User: The target is FAD assembly factor SdhE from Sulfurovum sp. FS06-10.

Target sequence: MRKLIKPLKSEEQLHEILKVKLTKKEFKILNNWAKNEVLADLLMKLNIDEERYGVIASTLIKKLNQEKLKQLIMIN

Starting nanobody, numbered sequentially: QVQLVESGGALVQPGGSLRLSCAASGFTSSIYVARWYRQAPGKEREWVAGMVVVISFTSYEDSVKGRFTISRDDARNTVYLQMNSLKPEDTAVYYCNVFGGRNYWGQGTQVTVSS

Co-folded model of the target and the binder:
């Protein structure tokens, strides 16, 4: 009986999903993208260099694209 | 040439609502991030809300959380800021910021909350 889906706050649901799927560093980078903090400050907070940031950010992008595809499939 | 044009700023009473719009044109690449900033007289520009577009991930400054909502119309290439329960401290010029290869800024729209 799944004809009626009780509406939930989509933002809260998405945040919970991402906290499970992403590492702490990945989630902090995602928030930085939303806020546009200076990259140097972010790297210092995460204790990583630019090379390591590039690796983590690439993985984060892949995970976000996978979740986007899941959302599109669920809508249809 | 890329342009961002904000609109929707007005004079409202405390407790009122406004919806700001940011119409984006001239982009040749995908928009990855959309943000709203504000600047009150005599203060530095501060971040209000942002969205990572690929997954519609949103984040908010603590003082607006629960009152403001950032959203995007994919078809119209327009970013919105719905502002509810407005307070006098929300008085500011609101700026749209978009990242799509570079950061772009609009010229701003004035929001005044006063009785």

Expert: All structures and changes in binding here come from computation, not measurement.

User: The first step is p.Met51Trp in the binder's CDR2, where methionine grazes target Ala34. What does it do to affinity?

Expert: It sharply reduces predicted affinity, and no reliable complex emerges. So slight a contact hardly explains that; the bulky indole may distort the loop.

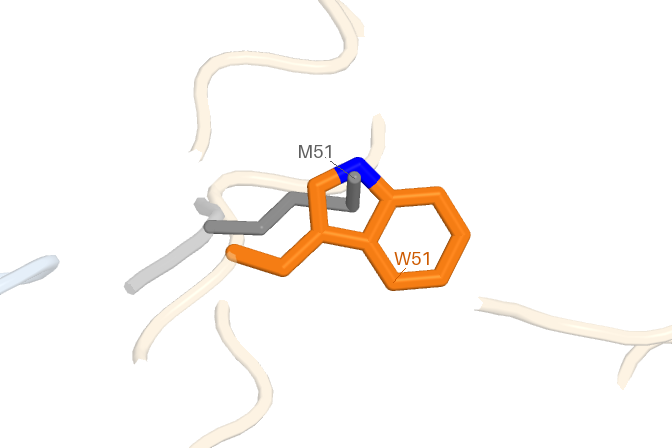
The p.Met51Trp site, with no target residue near enough to draw; close-ups show old side chains gray, new ones orange and target residues blue. Throughout, dashed lines are the polar contacts of just the one model drawn; only those that persist from model to model count as bonds in the text.

User: Binder Arg35, in CDR1, hydrogen-bonds to the target backbone at Trp33 and Ala34 and touches Asn36. In CDR2, Val52 rests against target Leu30, Trp33 and Ala34, and Val54 against Leu64. With p.Arg35Val, p.Val52Met and p.Val54Gln, would the binder hold more firmly?

Expert: No, far less firmly in the prediction, with no dependable placement. Valine cannot make arginine's side-chain hydrogen bonds, and methionine and glutamine may fit poorly, but their effects are inseparable.

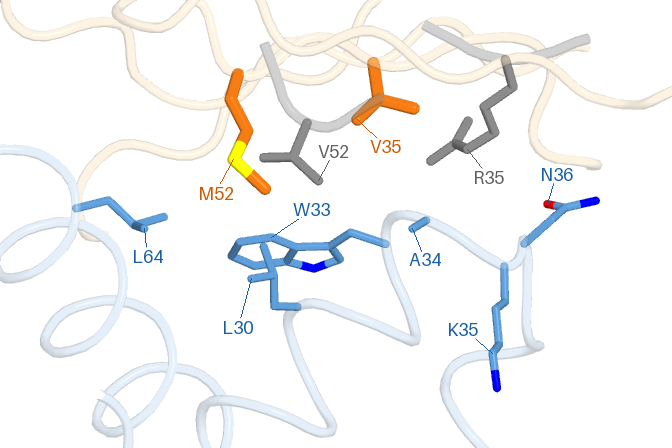
Substitutions p.Val52Met and p.Arg35Val beside target Leu30, Trp33, Ala34 and Asn36.

User: Next come p.Val54Asn, p.Ile55Glu and p.Phe57Ile, all in CDR2. Val54 meets target Leu64; Ile55 meets target Leu14, Leu64, Glu67 and Lys68; Phe57 covers target His15, Leu18, Phe27, Leu30 and Asn31. Should this variant bind worse than the current lead?

Expert: Yes, it is predicted to bind far worse, and its position is uncertain. Putting polar groups against leucines while removing a broad ring probably undermines the hydrophobic interface.

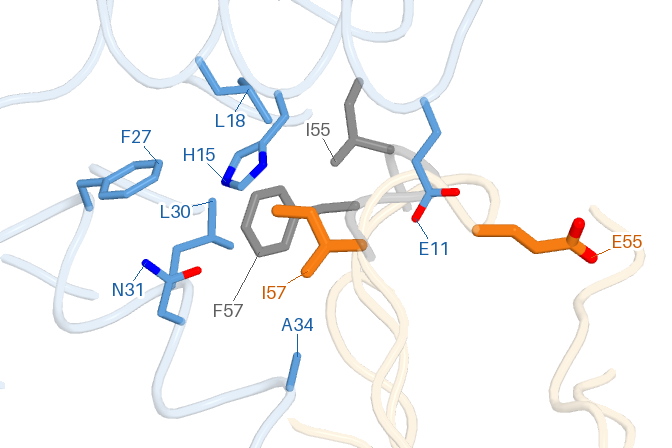
Substitutions p.Phe57Ile and p.Ile55Glu near target His15, Leu18, Phe27 and Leu30.

User: Consider p.Arg35Phe, p.Phe57Ser, p.Thr58Asn and p.Asn103Thr. Binder Arg35 and Phe57 have the contacts described, Thr58 hydrogen-bonds to target Glu11 and through its backbone to His15, and CDR3's Asn103 brushes target Asn36. Is binding tighter or looser?

Expert: Far looser, as modelled, without a credible complex. Serine would leave the phenylalanine's site largely empty, though any of these substitutions could contribute.

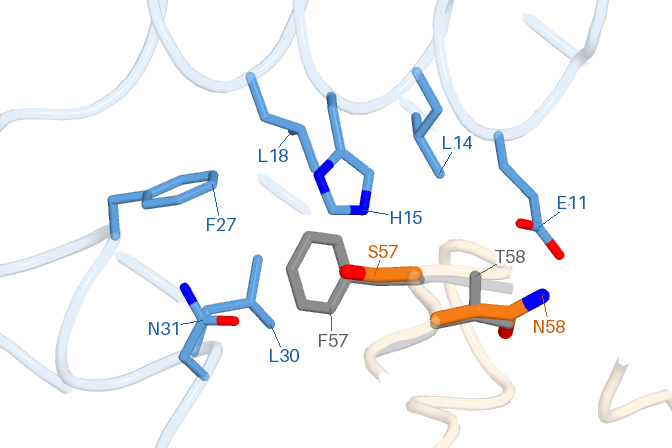
Substitutions p.Phe57Ser and p.Thr58Asn, overlaid on the earlier pose, near target Glu11, His15 and Phe27.

User: What does p.Val54Ile alone do to affinity? The valine lies against target Leu64.

Expert: It raises predicted affinity, and this variant becomes the current lead. Isoleucine keeps the Leu64 contact and reaches target Asn65. Its extra carbon probably covers more of that helix while preserving valine's branched, nonpolar character.

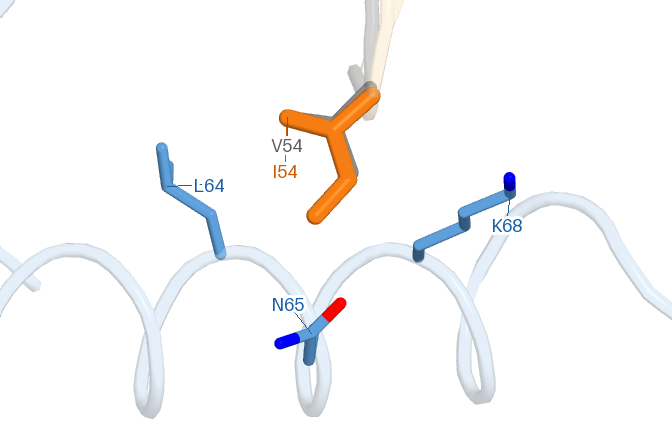
Substitution p.Val54Ile beside target Leu64, Asn65 and Lys68.

User: Binder Arg35 still bonds to the target backbone, Ile54 touches target Leu64 and Asn65, Ser56 skims target Leu14, and Phe57 occupies its site, now also touching target Ala34. Would p.Arg35Leu, p.Ile54Ala, p.Ser56Gly and p.Phe57Trp give a firmer hold?

Expert: No, the computed hold is much weaker, with no settled arrangement. Leucine forfeits hydrogen bonds, alanine offers less surface, glycine adds flexibility and tryptophan may be oversized. No single cause is isolated.

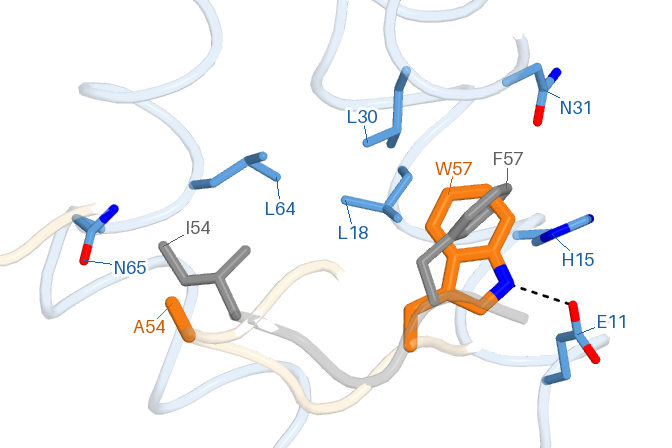
Substitutions p.Phe57Trp and p.Ile54Ala near target His15, Leu18, Leu30 and Leu64.

User: Take p.Arg35Leu, p.Val52Phe, p.Ile54Ser and p.Ile55Asn. Besides Arg35's backbone bonds, these replace Val52's contact with target Leu30, Trp33 and Ala34, and the isoleucines' contacts around target Leu14, Leu18 and Leu64. Should this bind worse than the current lead?

Expert: Yes, far worse by prediction, and it cannot be placed reliably. Phenylalanine may crowd the target helix, while serine and asparagine are poor partners for leucines.

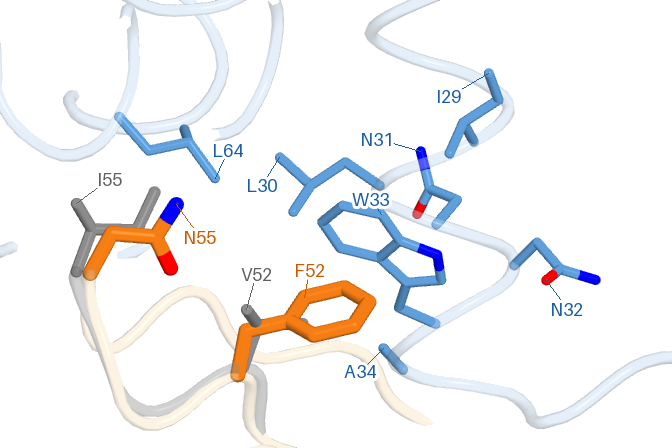
Substitutions p.Val52Phe and p.Ile55Asn, overlaid on the earlier pose, near target Leu30, Trp33 and Leu64.

User: Now p.Arg35Leu comes with p.Val52Leu and p.Ser59Thr. Binder Arg35 and Val52 both meet target Trp33 and Ala34, while Ser59 lightly touches target Asn31, Ala34 and Lys35. Tighter or looser?

Expert: Much looser in the model, which finds no convincing complex. The substitutions at 52 and 59 are chemically mild, so either shape matters greatly there or losing arginine's hydrogen bonds is costly, or both.

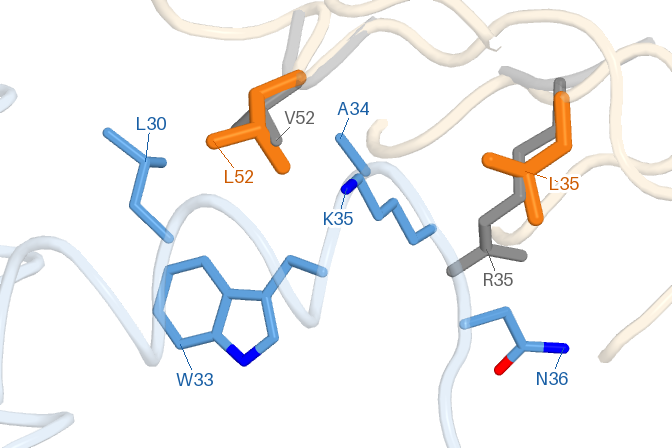
Substitutions p.Arg35Leu and p.Val52Leu, overlaid on the earlier pose, near target Leu30, Trp33 and Ala34.

User: What does p.Val52Lys do by itself, replacing the valine against target Leu30, Trp33 and Ala34?

Expert: Predicted affinity falls steeply, and the binder has no trustworthy position. Here the loss belongs to one substitution. A long, charged side chain probably cannot settle on a nonpolar patch that suits compact valine.

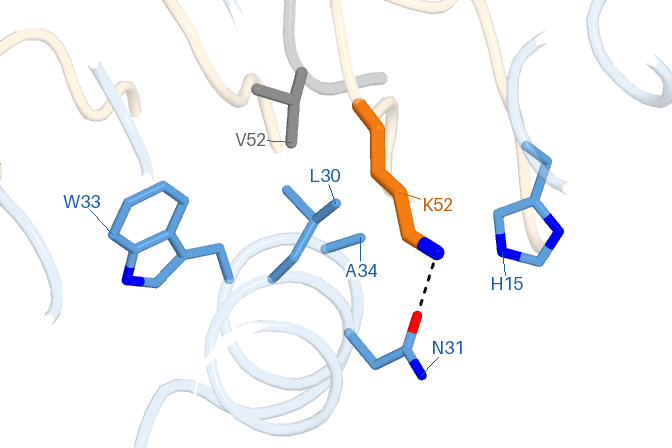
Substitution p.Val52Lys near target Leu30, Trp33 and Ala34.

User: Binder Phe99, in CDR3, has no lasting contact with the target. Would p.Phe99Leu make the hold firmer?

Expert: No, it is expected to be less firm. Leucine makes no consistent contact either, so the interface does not explain the loss.

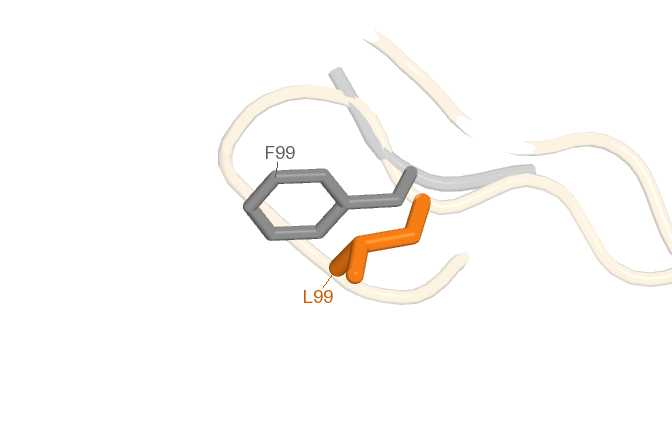
The p.Phe99Leu site, with no target residue near enough to draw.

User: This step combines p.Tyr32Leu and p.Val33Ala in CDR1 with p.Ile55Val and p.Phe99Leu. Binder Tyr32 and Phe99 have no regular target contact, Val33 grazes target Trp33 and Ala34, and Ile55 meets target Leu14, Leu18, Leu64 and Lys68. Should it bind worse than the current lead?

Expert: No, it is predicted to bind better, and all four substitutions carry forward. Binder Leu32 now rests on target Trp33, which Ala33 only brushes. Val55 keeps its predecessor's contacts except Leu18, and Leu99 remains unengaged. The new nonpolar contact with the tryptophan is a plausible contributor, though unproven. Notably, p.Phe99Leu is carried along despite its predicted cost alone.

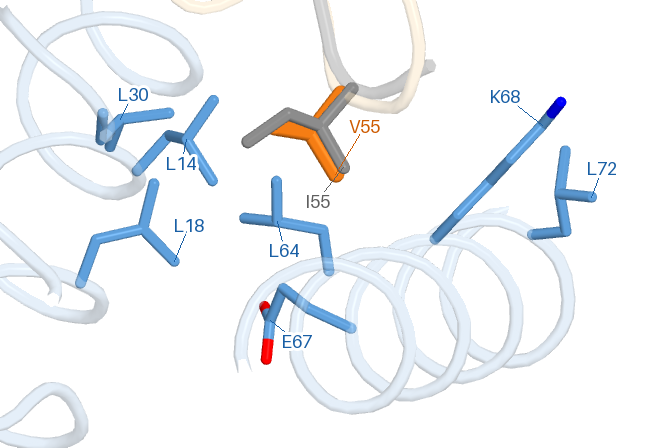
Substitution p.Ile55Val among target Leu14, Leu18, Leu64 and Lys68.

User: How about p.Ala33Ile, p.Ser56Phe, p.Phe57Met and p.Ser59Trp? Binder Ala33, Ser56 and Ser59 skim target Trp33, Leu14 and Ala34 respectively, and Phe57 spans the site around target Leu18 and Phe27. Is binding tighter or looser?

Expert: Far looser, as computed, with no well-defined complex. Enlarging small residues at the interface's edge may cause clashes, and flexible methionine may poorly replace a flat ring.

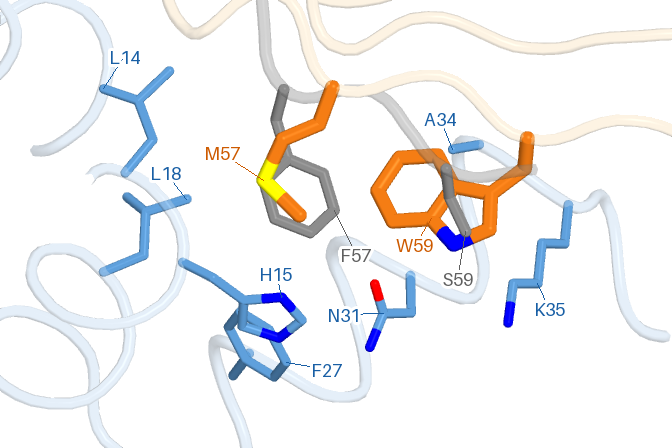
Substitutions p.Phe57Met and p.Ser59Trp near target Leu18, Phe27, Asn31 and Ala34.

User: What do p.Ile31Pro, p.Val53Leu and p.Gly100His, one in each CDR, do to affinity? None of the old residues touches the target consistently.

Expert: Together they raise predicted affinity and join the current lead. The new residues make no lasting contact either, but binder Leu99 gains one with target Trp33, while binder Phe57 loses target Ala34. The benefit may come indirectly from loop shape, since proline and the removal of glycine both restrict a backbone, but the contacts leave this unresolved.

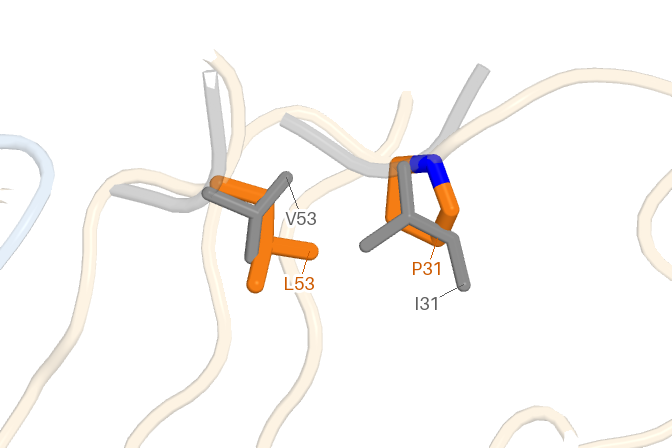
The p.Ile31Pro and p.Val53Leu sites, with no target residue near enough to draw.

User: Binder Val55 sits against target Leu14, Leu64, Glu67 and Lys68. With p.Val55Phe, would the binder hold more firmly?

Expert: No, less firmly, according to the prediction. Phenylalanine retains those contacts and adds target Leu18, and binder Phe57 regains target Ala34. Touching more residues need not mean fitting better: the ring may be awkward in a space that accommodates valine or isoleucine.

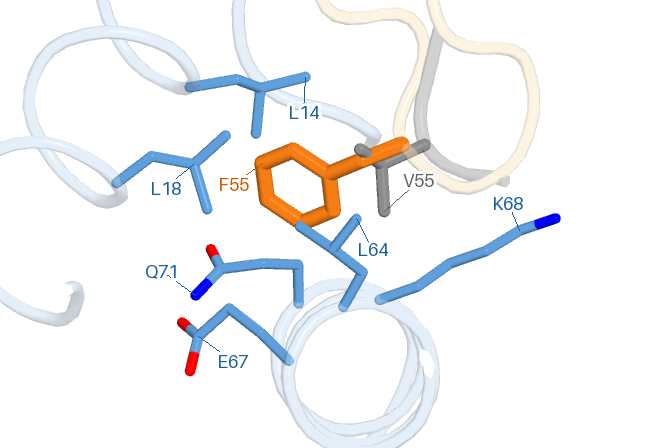
Substitution p.Val55Phe among target Leu14, Leu18, Leu64 and Lys68.

User: In the current lead, binder Arg35 hydrogen-bonds to target Trp33's backbone and touches target Asn36. Should the p.Arg35Tyr variant bind worse?

Expert: No, it should bind better by prediction, and it becomes the current lead. Tyrosine keeps the backbone bond and lies against target Trp33, Ala34 and Asn36. Elsewhere, binder Phe57 regains target Ala34 and binder Tyr60 bonds to target Glu11, while binder Tyr37 loses its bond to target Lys35's backbone and binder Leu99 leaves target Trp33.

Tyrosine probably works by pairing a packing surface with a hydrogen-bond donor. Valine, leucine and phenylalanine lack that donor, although they appeared here only alongside other substitutions.

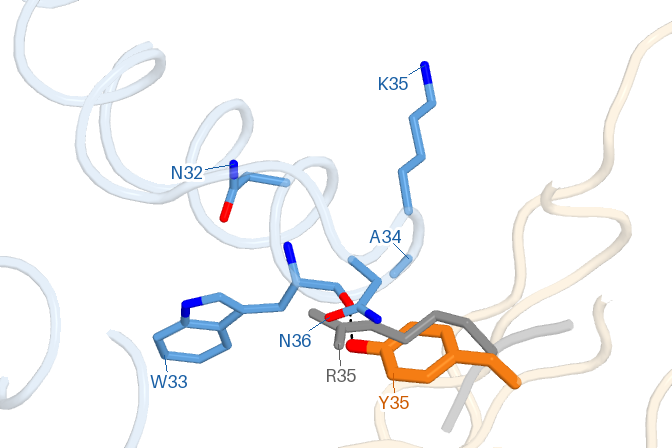
Substitution p.Arg35Tyr beside target Trp33, Ala34 and Asn36.

User: Consider p.Gly50Leu, p.Val52Thr and p.Val55Gly in CDR2. Gly50 grazes target Ala34, Val52 meets target Leu30, Trp33 and Ala34, and Val55 meets target Leu14, Leu64, Glu67 and Lys68. Tighter or looser than the current lead?

Expert: Far looser in the prediction, with no reliable binding position. Leucine may lack room, threonine brings a hydroxyl to a nonpolar patch, and glycine removes a packing side chain. Their shares are unknown.

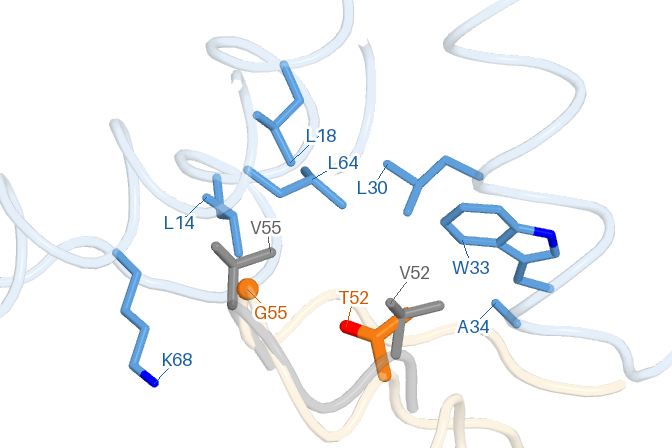
Substitutions p.Val52Thr and p.Val55Gly, overlaid on the earlier pose, near target Leu14, Leu30, Trp33 and Leu64.

User: Binder Leu99 now just brushes target Asn36. What does p.Leu99Tyr do to affinity?

Expert: It leaves predicted affinity about the same, so leucine stays. Tyrosine makes no persistent contact, and a new hydrogen bond from binder Asn97 to target Asn36 brings no clear gain. Position 99 seems peripheral to the interface.

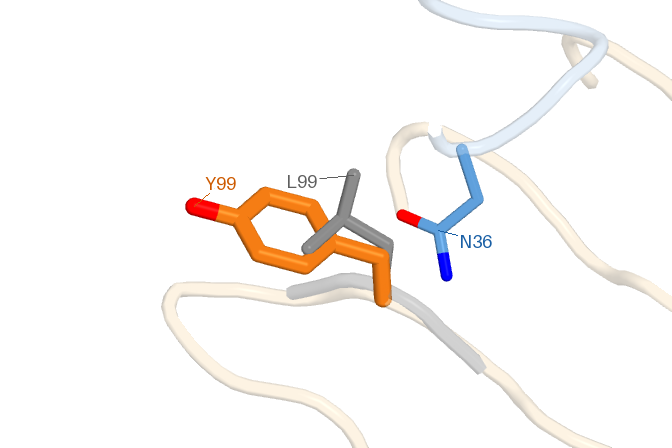
Substitution p.Leu99Tyr near target Asn36.

User: Which design is best overall, and what does this target want?

Expert: The best carries p.Ile31Pro, p.Tyr32Leu, p.Val33Ala, p.Arg35Tyr, p.Val53Leu, p.Ile54Val's reverse, namely p.Val54Ile, along with p.Ile55Val, p.Phe99Leu and p.Gly100His. It is predicted to bind far better than the start, with a confidently modelled interface.

Final sequence: QVQLVESGGALVQPGGSLRLSCAASGFTSSPLAAYWYRQAPGKEREWVAGMVLIVSFTSYEDSVKGRFTISRDDARNTVYLQMNSLKPEDTAVYYCNVLHGRNYWGQGTQVTVSS

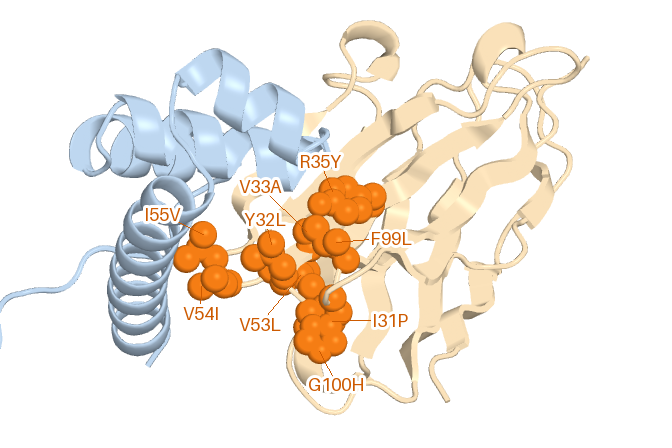
The final complex, with the target pale blue, the binder pale orange and side chains differing from the start as orange spheres.

The predictions favor a closely fitted, hydrophobic CDR2 against the target's helices. That means compact valine at binder position 52 against target Leu30, Trp33 and Ala34; isoleucine at 54 along target Ile61, Leu64 and Asn65; and a small branched side chain at 55 by target Leu14 and Leu64. Binder Phe57 covers the site around target Leu18 and Phe27, and every variant replacing it fares badly, though none tests it alone.

Around this core, they favor tyrosine at binder position 35, which both packs and bonds to target Trp33's backbone, with binder Leu32 against the same tryptophan. Binder Thr58 and Tyr60 supply hydrogen bonds to target Glu11, and binder Tyr37 and Asn103 to target Asn36.

The clearest things to avoid in the binder are tryptophan at 51, lysine at 52 and phenylalanine at 55. Less certainly, because the evidence comes from combined substitutions, the predictions disfavor polar or very small residues at 54, 55 and 57, other replacements for Val52, and losing the hydrogen-bond donor at 35.